A nanobody against peptide-methionine (R)-S-oxide reductase

The surface this nanobody covers on a eukaryotic peptide-methionine (R)-S-oxide reductase has a cysteine-bearing loop at its center. To one side lies a helical patch with several hydrophobic side chains, and to the other are a strand bearing phenylalanines and a loop carrying lysines.

Target sequence: MSSCGGASSKLDKDPKQITKEEWKKVLTPEQFHITQEAGTEPKGTGKLDNFFKPGNYNCICCGIELFLSDNKFDSGCGWPAFDESVGNDKNIIRLEDNSYGYLRTEVRCKNCNAHLGHVFDDGPKNTTGQRYCINSCAIGFFPAPPKQDK

Starting nanobody: QVQLVESGGGLVQAGGSLRLSCAASGNTYNSYYMGWYRQTPGSQRELVATIFMSPLIKAGNTNYVDSVKGRFTISGDNAKNTVYLQMSSLKPEDTAVYYCNLNPGFYGGEPEDQYWGQGTQVTVSS

Modelled complex:
């Protein structure tokens, strides 16, 4: 029985070509629901919501850099919020989202198409005016490295 | 549980090359970061290079400290839980103890969970 489904645990694929079935095998059920089914984690439940240590926020699926801690702010919305992405959407794509009867802007990982959240124009006016509202379980945190030697 | 074993360090002349390896045993994480840090006596550990390890993405995303870009290459084999650092064009300032690191990246643990090897000495003579 297992021989007919004997897929290798090692894949050499473009991340965009990885199937939902394959993602399901390596992601937790919550990560899969959010990133692969465009779900939204419950308000205020993410470990990275109220978390402001220095570091990078990377795609949980493919590990590509998405946000920096310098751009993270407390929006009070109950999800991690950033006023800017790395390189002005270097690794993020924006898509129209009409799923709730009005237009929102979905953001996805450009490298692997994982759903991340949405971007809004109600962010801090003294910086970018933008608010990327990102599911905590769609991103991983990588602490800032120690300061380099002089 | 996770144990990291480095190898490949040694003495080399300036301009030479070395290849470091680090194998992780006892790893239960499907996706994680591995990397190399280095340290000289009296200094803090410095990041050298990191790579994202995944069973689905063979060529994971990499990051390097500026001082090694173009000279060092990190690569990984997720099936073996092993990371490699190919060091080329070595300079005396690259002399340090090199430490292997595994970071679960918040996968099922605390944000600052990390595992470290015992280190391997790299000495670059002029």
């Amino acid at each position: 029985m297992s021989s007919c489904g004997g897929a290798s645990s090692k894949l050499d694929k473009d991340p965009k070509q990885i199937t939902k079935e394959e993602w399901k095998k390596v992601l937790t059920p919550e990560q899969f629901h959010i990133t692969q089914e465009a779900g939204t984690e419950p308000k205020g439940t993410g470990k990275l919501d109220n978390f402001f240590k220095p570091g990078n926020y990377n795609c949980i699926c493919c590990g590509i850099e998405l946000f920096l801690s310098d751009n993270k702010f407390d929006s009070g919305c109950g999800w991690p919020a950033f006023d800017e992405s790395v390189g002005n959407d270097k690794n993020i794509i924006r898509l129209e989202d009409n799923s709730y009867g009005y237009l929102r802007t979905e953001v996805r990982c450009k490298n692997c198409n994982a759903h991340l959240g949405h971007v809004f124009d109600d962010g801090p006016k003294n910086t970018t005016g933008q608010r990327y509202c990102i599911n905590s379980c769609a991103i991983g945190f990588f602490p800032a490295p120690p300061k380099q030697d002089k | 549980q996770v144990q990291l074993v480095e190898s490949g360090g040694g003495l080399v002349q300036a301009g030479g090359s070395l290849r470091l390896s680090c194998a992780a045993s006892g790893n239960t994480y499907n996706s994680y970061y591995m990397g190399w840090y280095r340290q000289t006596p009296g200094s803090q550990r410095e990041l050298v290079a990191t790579i994202f390890m995944s069973p689905l993405i063979k060529a994971g995303n990499t990051n390097y400290v500026d001082s090694v870009k173009g000279r060092f290459t990190i690569s990984g084999d997720n099936a073996k839980n092993t990371v490699y650092l190919q060091m080329s064009s070595l300079k005396p300032e690259d002399t340090a103890v090199y430490y292997c690191n595994l970071n679960p990246g918040f996968y099922g643990g605390e944000p600052e969970d990390q595992y470290w090897g015992q280190g391997t000495q790299v000495t670059v003579s002029s």

Numbering is sequential along each chain, with no antibody scheme applied. All structures and outcomes here are computed, and none has been confirmed by experiment. Each design makes one or two swaps in the nanobody and is compared with the baseline, the best design up to that point.

1. What does G105->L do in CDR3? It is predicted to stabilize the complex, and it becomes the baseline. The glycine only grazes target I60 and F141, whereas leucine rests against target G140 and F141, probably filling space beside the strand. Nanobody E110 also gains a salt bridge to target K47, although Y107 loses its hydrogen bond to the backbone of target I60 and Y33 leaves target N58.

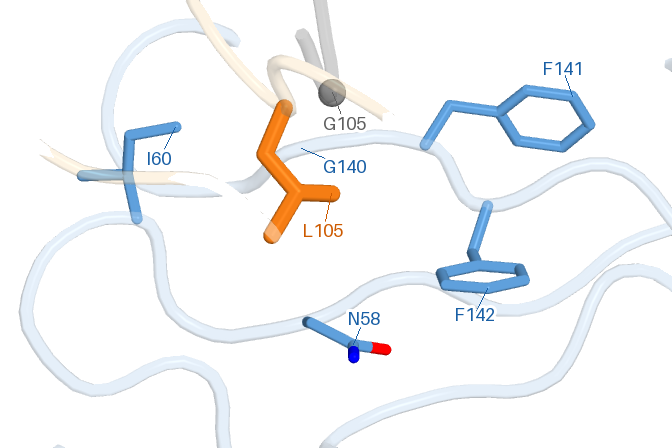
G105->L near target I60, G140 and F141, with the old side chain in gray, the new one in orange and target residues in blue. Each close-up shows one of several predicted models, with close polar atoms joined by dashes; only those that persist from model to model count as bonds in the text.

2. How does F52->S in CDR2 fare together with G109->Y in CDR3? Predicted affinity decreases sharply. In the baseline, F52 covers target C61, C62 and G63, and the backbone of G109 hydrogen-bonds to target K47. The variant cannot be placed reliably, so its contacts are unknown. Losing the ring and crowding the glycine position are both plausible causes.

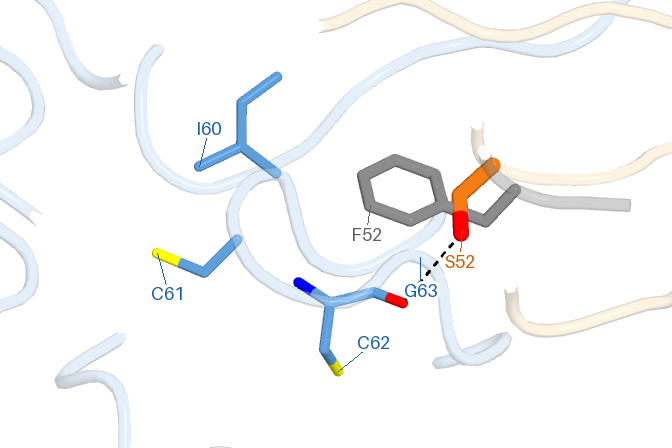
F52->S beside target I60, C61, C62 and G63.

3. What follows from Q114->Y in CDR3? The design ranks worse. Tyrosine lies against target P143, which glutamine hardly reaches, and nanobody Y33 gains a hydrogen bond to target N58. However, E110 loses its salt bridge to target K47, and E112 its packing against target F51. The ring may make its own contact at the expense of the rest of the loop.

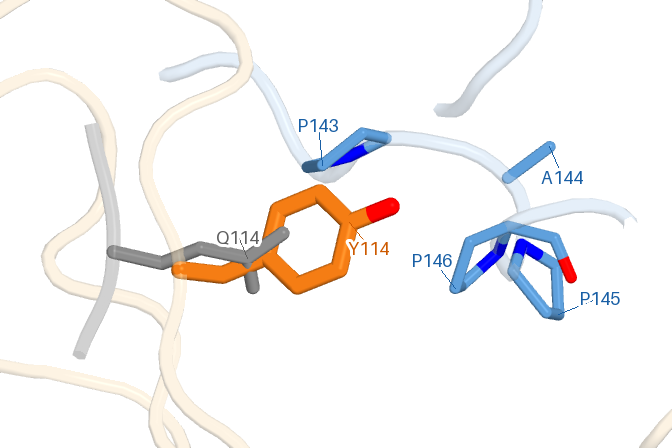
Q114->Y next to target P143, A144, P145 and P146.

4. Suppose L56->N in CDR2 is combined with N103->D in CDR3? The nanobody is predicted to bind much more weakly. L56 had nestled among target I18, E22, W23 and V26, while N103 touched target F142 and hydrogen-bonded to the backbone of F141. No trustworthy structure emerges. One swap brings an amide to a largely nonpolar patch and the other brings a charge beside aromatic rings, so either could be costly.

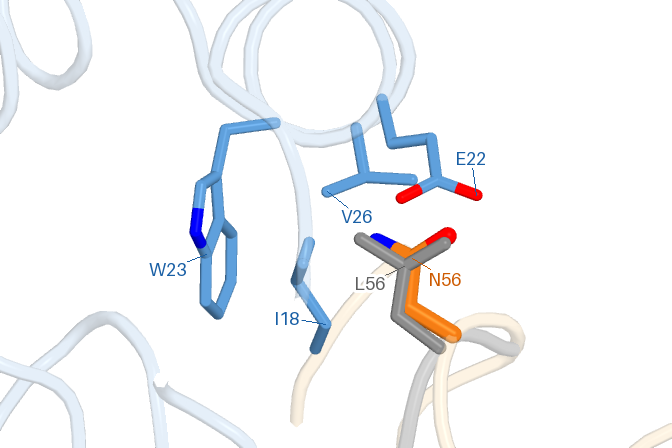
L56->N, laid onto the earlier design's pose, among target I18, E22, W23 and V26.

5. And L56->F on its own? This swap is predicted to destabilize the complex greatly, and the binding position is again uncertain. Phenylalanine is hydrophobic like leucine, but larger and flat. The likely lesson is that the site formed by target I18, E22, W23 and V26 selects for shape as well as nonpolar character.

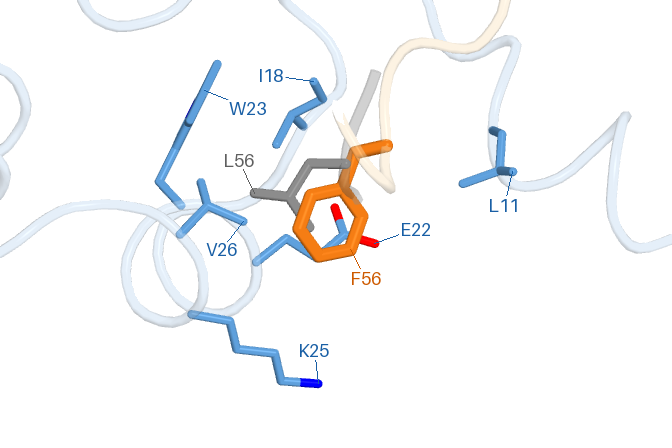
L56->F with target I18, E22, W23, K25 and V26.

6. What happens with Y33->E in CDR1 and G109->L in CDR3? Predicted affinity is far lower. Y33 had lain against target G63 and F142, hydrogen-bonding to the G63 backbone, and G109 had held target K47 through its own backbone. The variant has no dependable placement. Glutamate would be a poor substitute for a ring here, and leucine may restrict a bend that glycine allows, but the effects cannot be separated.

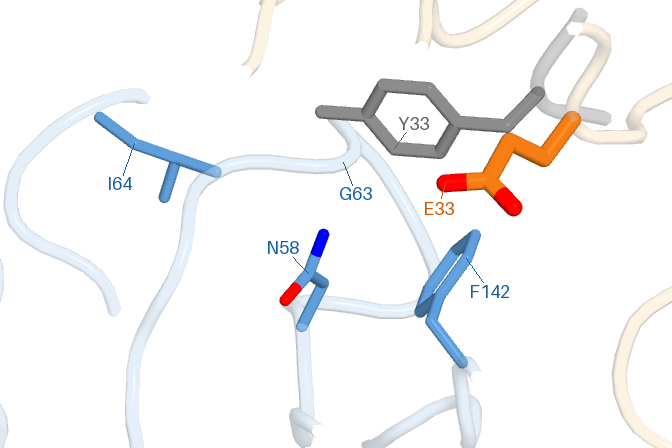
Y33->E near target N58, G63, I64 and F142.

7. Where do the neighboring CDR3 swaps F106->I and Y107->N lead? Predicted affinity decreases. Both original rings only brush target Q31 and I60. Isoleucine settles against I60, but asparagine finds no lasting partner, the nanobody shifts, and its N103 loses contact with target F142. The rings may help shape the loop despite touching so little.

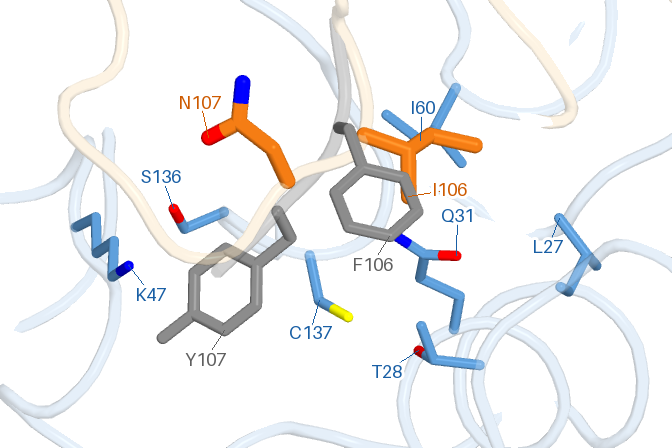
F106->I and Y107->N with target Q31, K47, I60 and C137.

8. What about K58->D in CDR2 with Y107->W in CDR3? The pair ranks far worse. Nanobody K58 had no consistent contact with the target, and Y107 only skimmed target Q31 and I60. The variant's placement is unresolved, and the old contacts do not explain so large a drop.

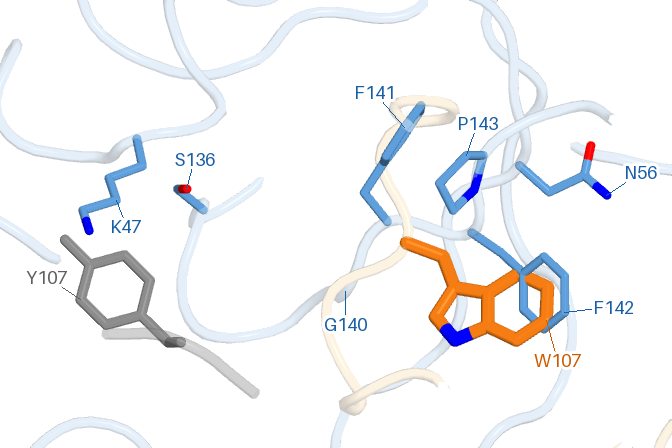
Y107->W, laid onto the earlier design's pose, near target K47, G140, F141 and F142.

9. How does the complex respond to N30->Y in CDR1 and G109->S in CDR3? Predicted affinity is lower. Tyrosine still touches target V26 but lacks asparagine's hydrogen bond to its backbone. Serine loses glycine's backbone bond to target K47, and the salt bridge from nanobody E110 goes too. New contacts from F106 to target C137 and from Y107 to target Q31 apparently do not compensate.

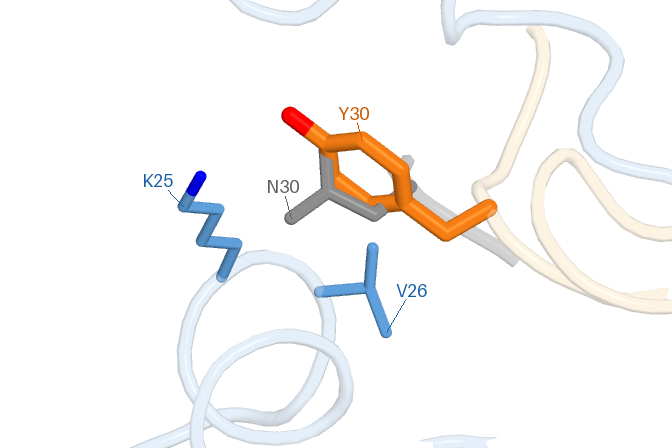
N30->Y beside target K25 and V26.

10. What comes of N30->S in CDR1 with E112->D in CDR3? This design is predicted to bind more tightly, and both swaps enter the baseline. Serine stays against target V26, without the backbone hydrogen bond. Aspartate keeps glutamate's contacts with target F51, K53 and F141 and adds a salt bridge to K53, perhaps because the shorter chain positions the charge better. Nanobody Y107 gains a hydrogen bond to target E30, while E110 loses its bridge to target K47. Neither swap can be credited alone.

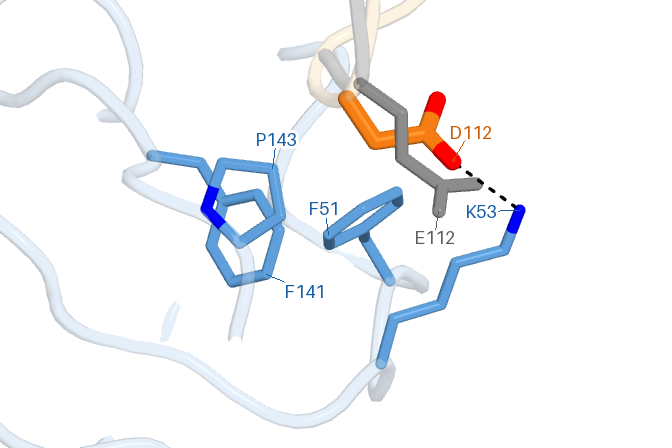
E112->D with target F51, K53, F141 and P143.

11. What if I57->L in CDR2 accompanies D112->E in CDR3? Predicted affinity falls a long way. Leucine meets target P15, I18 and C62 just as isoleucine does, though its different branching could fit less well. Glutamate gives up the salt bridge to target K53 and the contact with F141, and nanobody F106 leaves target I60. The bridge from E110 to target K47 returns, so that pairing is a poor guide to rank.

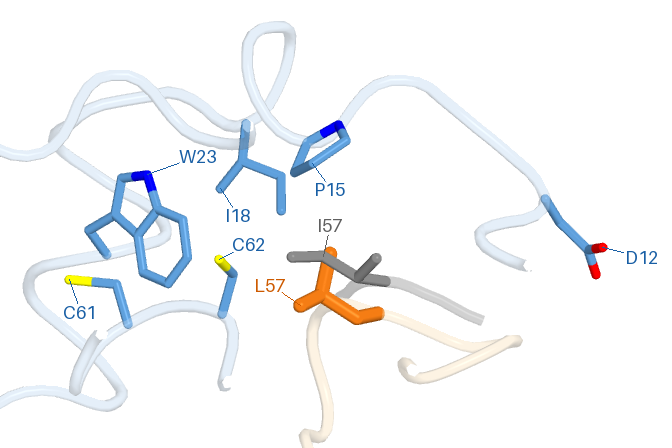
I57->L near target P15, I18, W23 and C62.

12. How does Q114->T in CDR3 compare? It ranks much worse. Both side chains touch target P143, so the local contact explains little. Farther away, nanobody S30 loses target V26 and Y107 loses its bond to target E30, while Y33 and N61 pick up target N58 and I64. Threonine's branch near the backbone may alter how the loop sits.

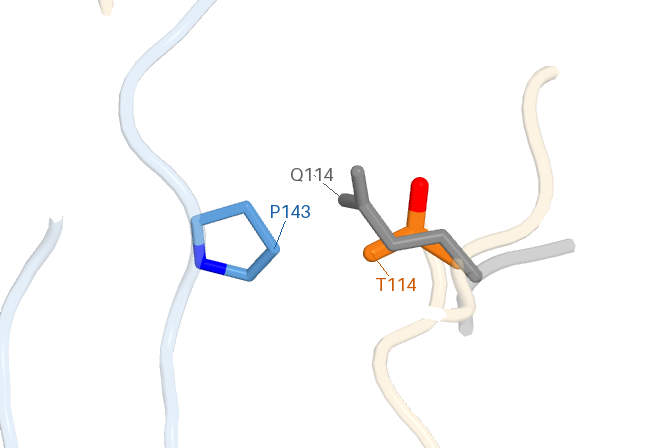
Q114->T against target P143.

13. What is the effect of Y33->F in CDR1 plus N103->T in CDR3? Predicted affinity increases, and the pair is carried forward. Phenylalanine cannot hydrogen-bond to the backbone of target G63, but it keeps contact with G63 and F142 and adds target N58. Threonine stays against F142 while giving up the bond to the backbone of target F141. Together they suggest that nonpolar fit around F142 matters more than those bonds. Elsewhere, nanobody S30 trades packing for a backbone hydrogen bond at target V26, Y107 loses target E30, and P111 loses target K47.

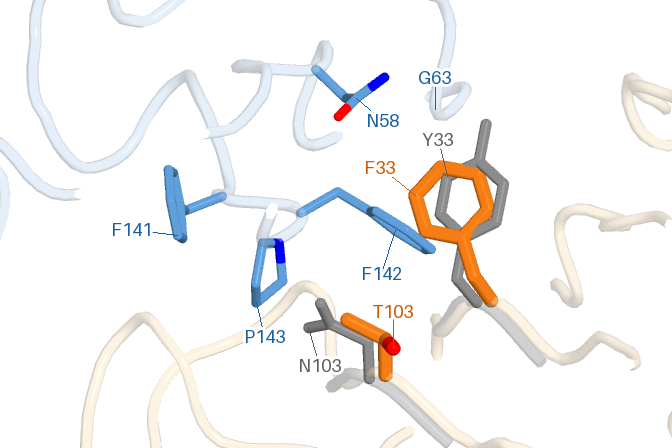
Y33->F and N103->T around target N58, G63, F141 and F142.

14. What do F52->Y in CDR2 and Y107->F in CDR3 produce? They are predicted to destabilize the complex severely. Y52 hydrogen-bonds to the backbone of target C61 and still covers C62 and G63, but no longer lies against C61. F107 reaches target L48, where tyrosine had no stable contact. Burying a hydroxyl at 52 may cost more than its bond repays, though the other swap could also be responsible.

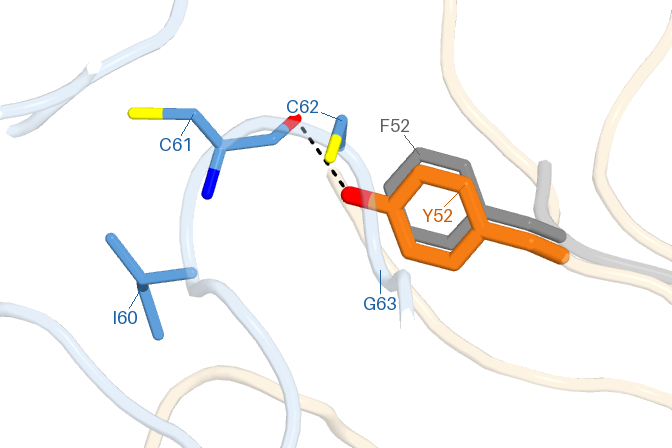
F52->Y beside target I60, C61, C62 and G63.

15. How do F52->G in CDR2 and F106->K in CDR3 turn out? Predicted binding is far weaker, and the model settles on no convincing arrangement. Glycine removes the ring covering target C61, C62 and G63, while lysine puts a charge where F106 lightly touched target Q31 and I60. Either change may contribute.

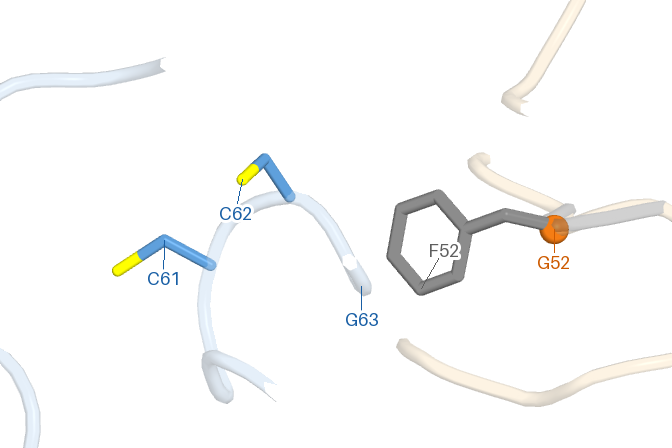
F52->G, laid onto the earlier design's pose, with target C61, C62 and G63.

The best design overall is design 13, which carries N30->S, Y33->F, N103->T, G105->L and E112->D. It ranks far better than the start, and its interface is predicted with confidence.

Final nanobody: QVQLVESGGGLVQAGGSLRLSCAASGNTYSSYFMGWYRQTPGSQRELVATIFMSPLIKAGNTNYVDSVKGRFTISGDNAKNTVYLQMSSLKPEDTAVYYCNLTPLFYGGEPDDQYWGQGTQVTVSS

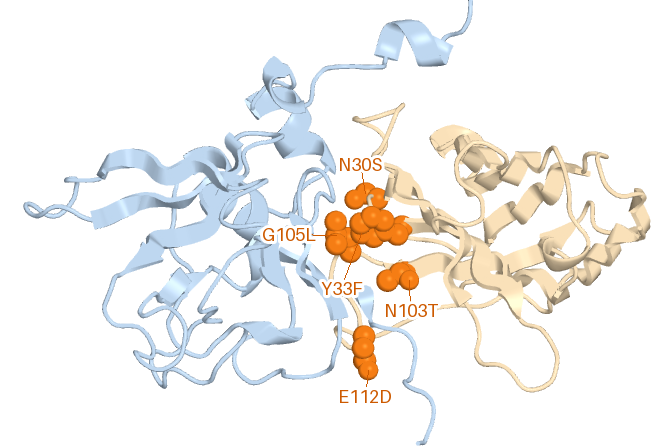
The final complex, with the target in pale blue, the nanobody in pale orange and side chains that differ from the start as orange spheres.

What does this target want from a binder? The predictions favor closely fitted hydrophobic side chains in CDR2: F52 over target C61 to G63, L56 against target I18, W23 and V26, and I57 beside target P15, I18 and C62. Along the strand, they favor F33 with T103 against target F142, L105 near target I60 and G140, and Q114 at target P143. The preferred polar contacts are a short acid, D112, paired with target K53, the backbone of G109 bonded to target K47, and a small S30 at target V26.

The predictions argue against phenylalanine at nanobody position 56 and against tyrosine or threonine at 114. Every design that replaces F52, Y107 or G109 also ranks worse, as do those with an acid at 33 or 103, although each includes a second swap that could share the blame.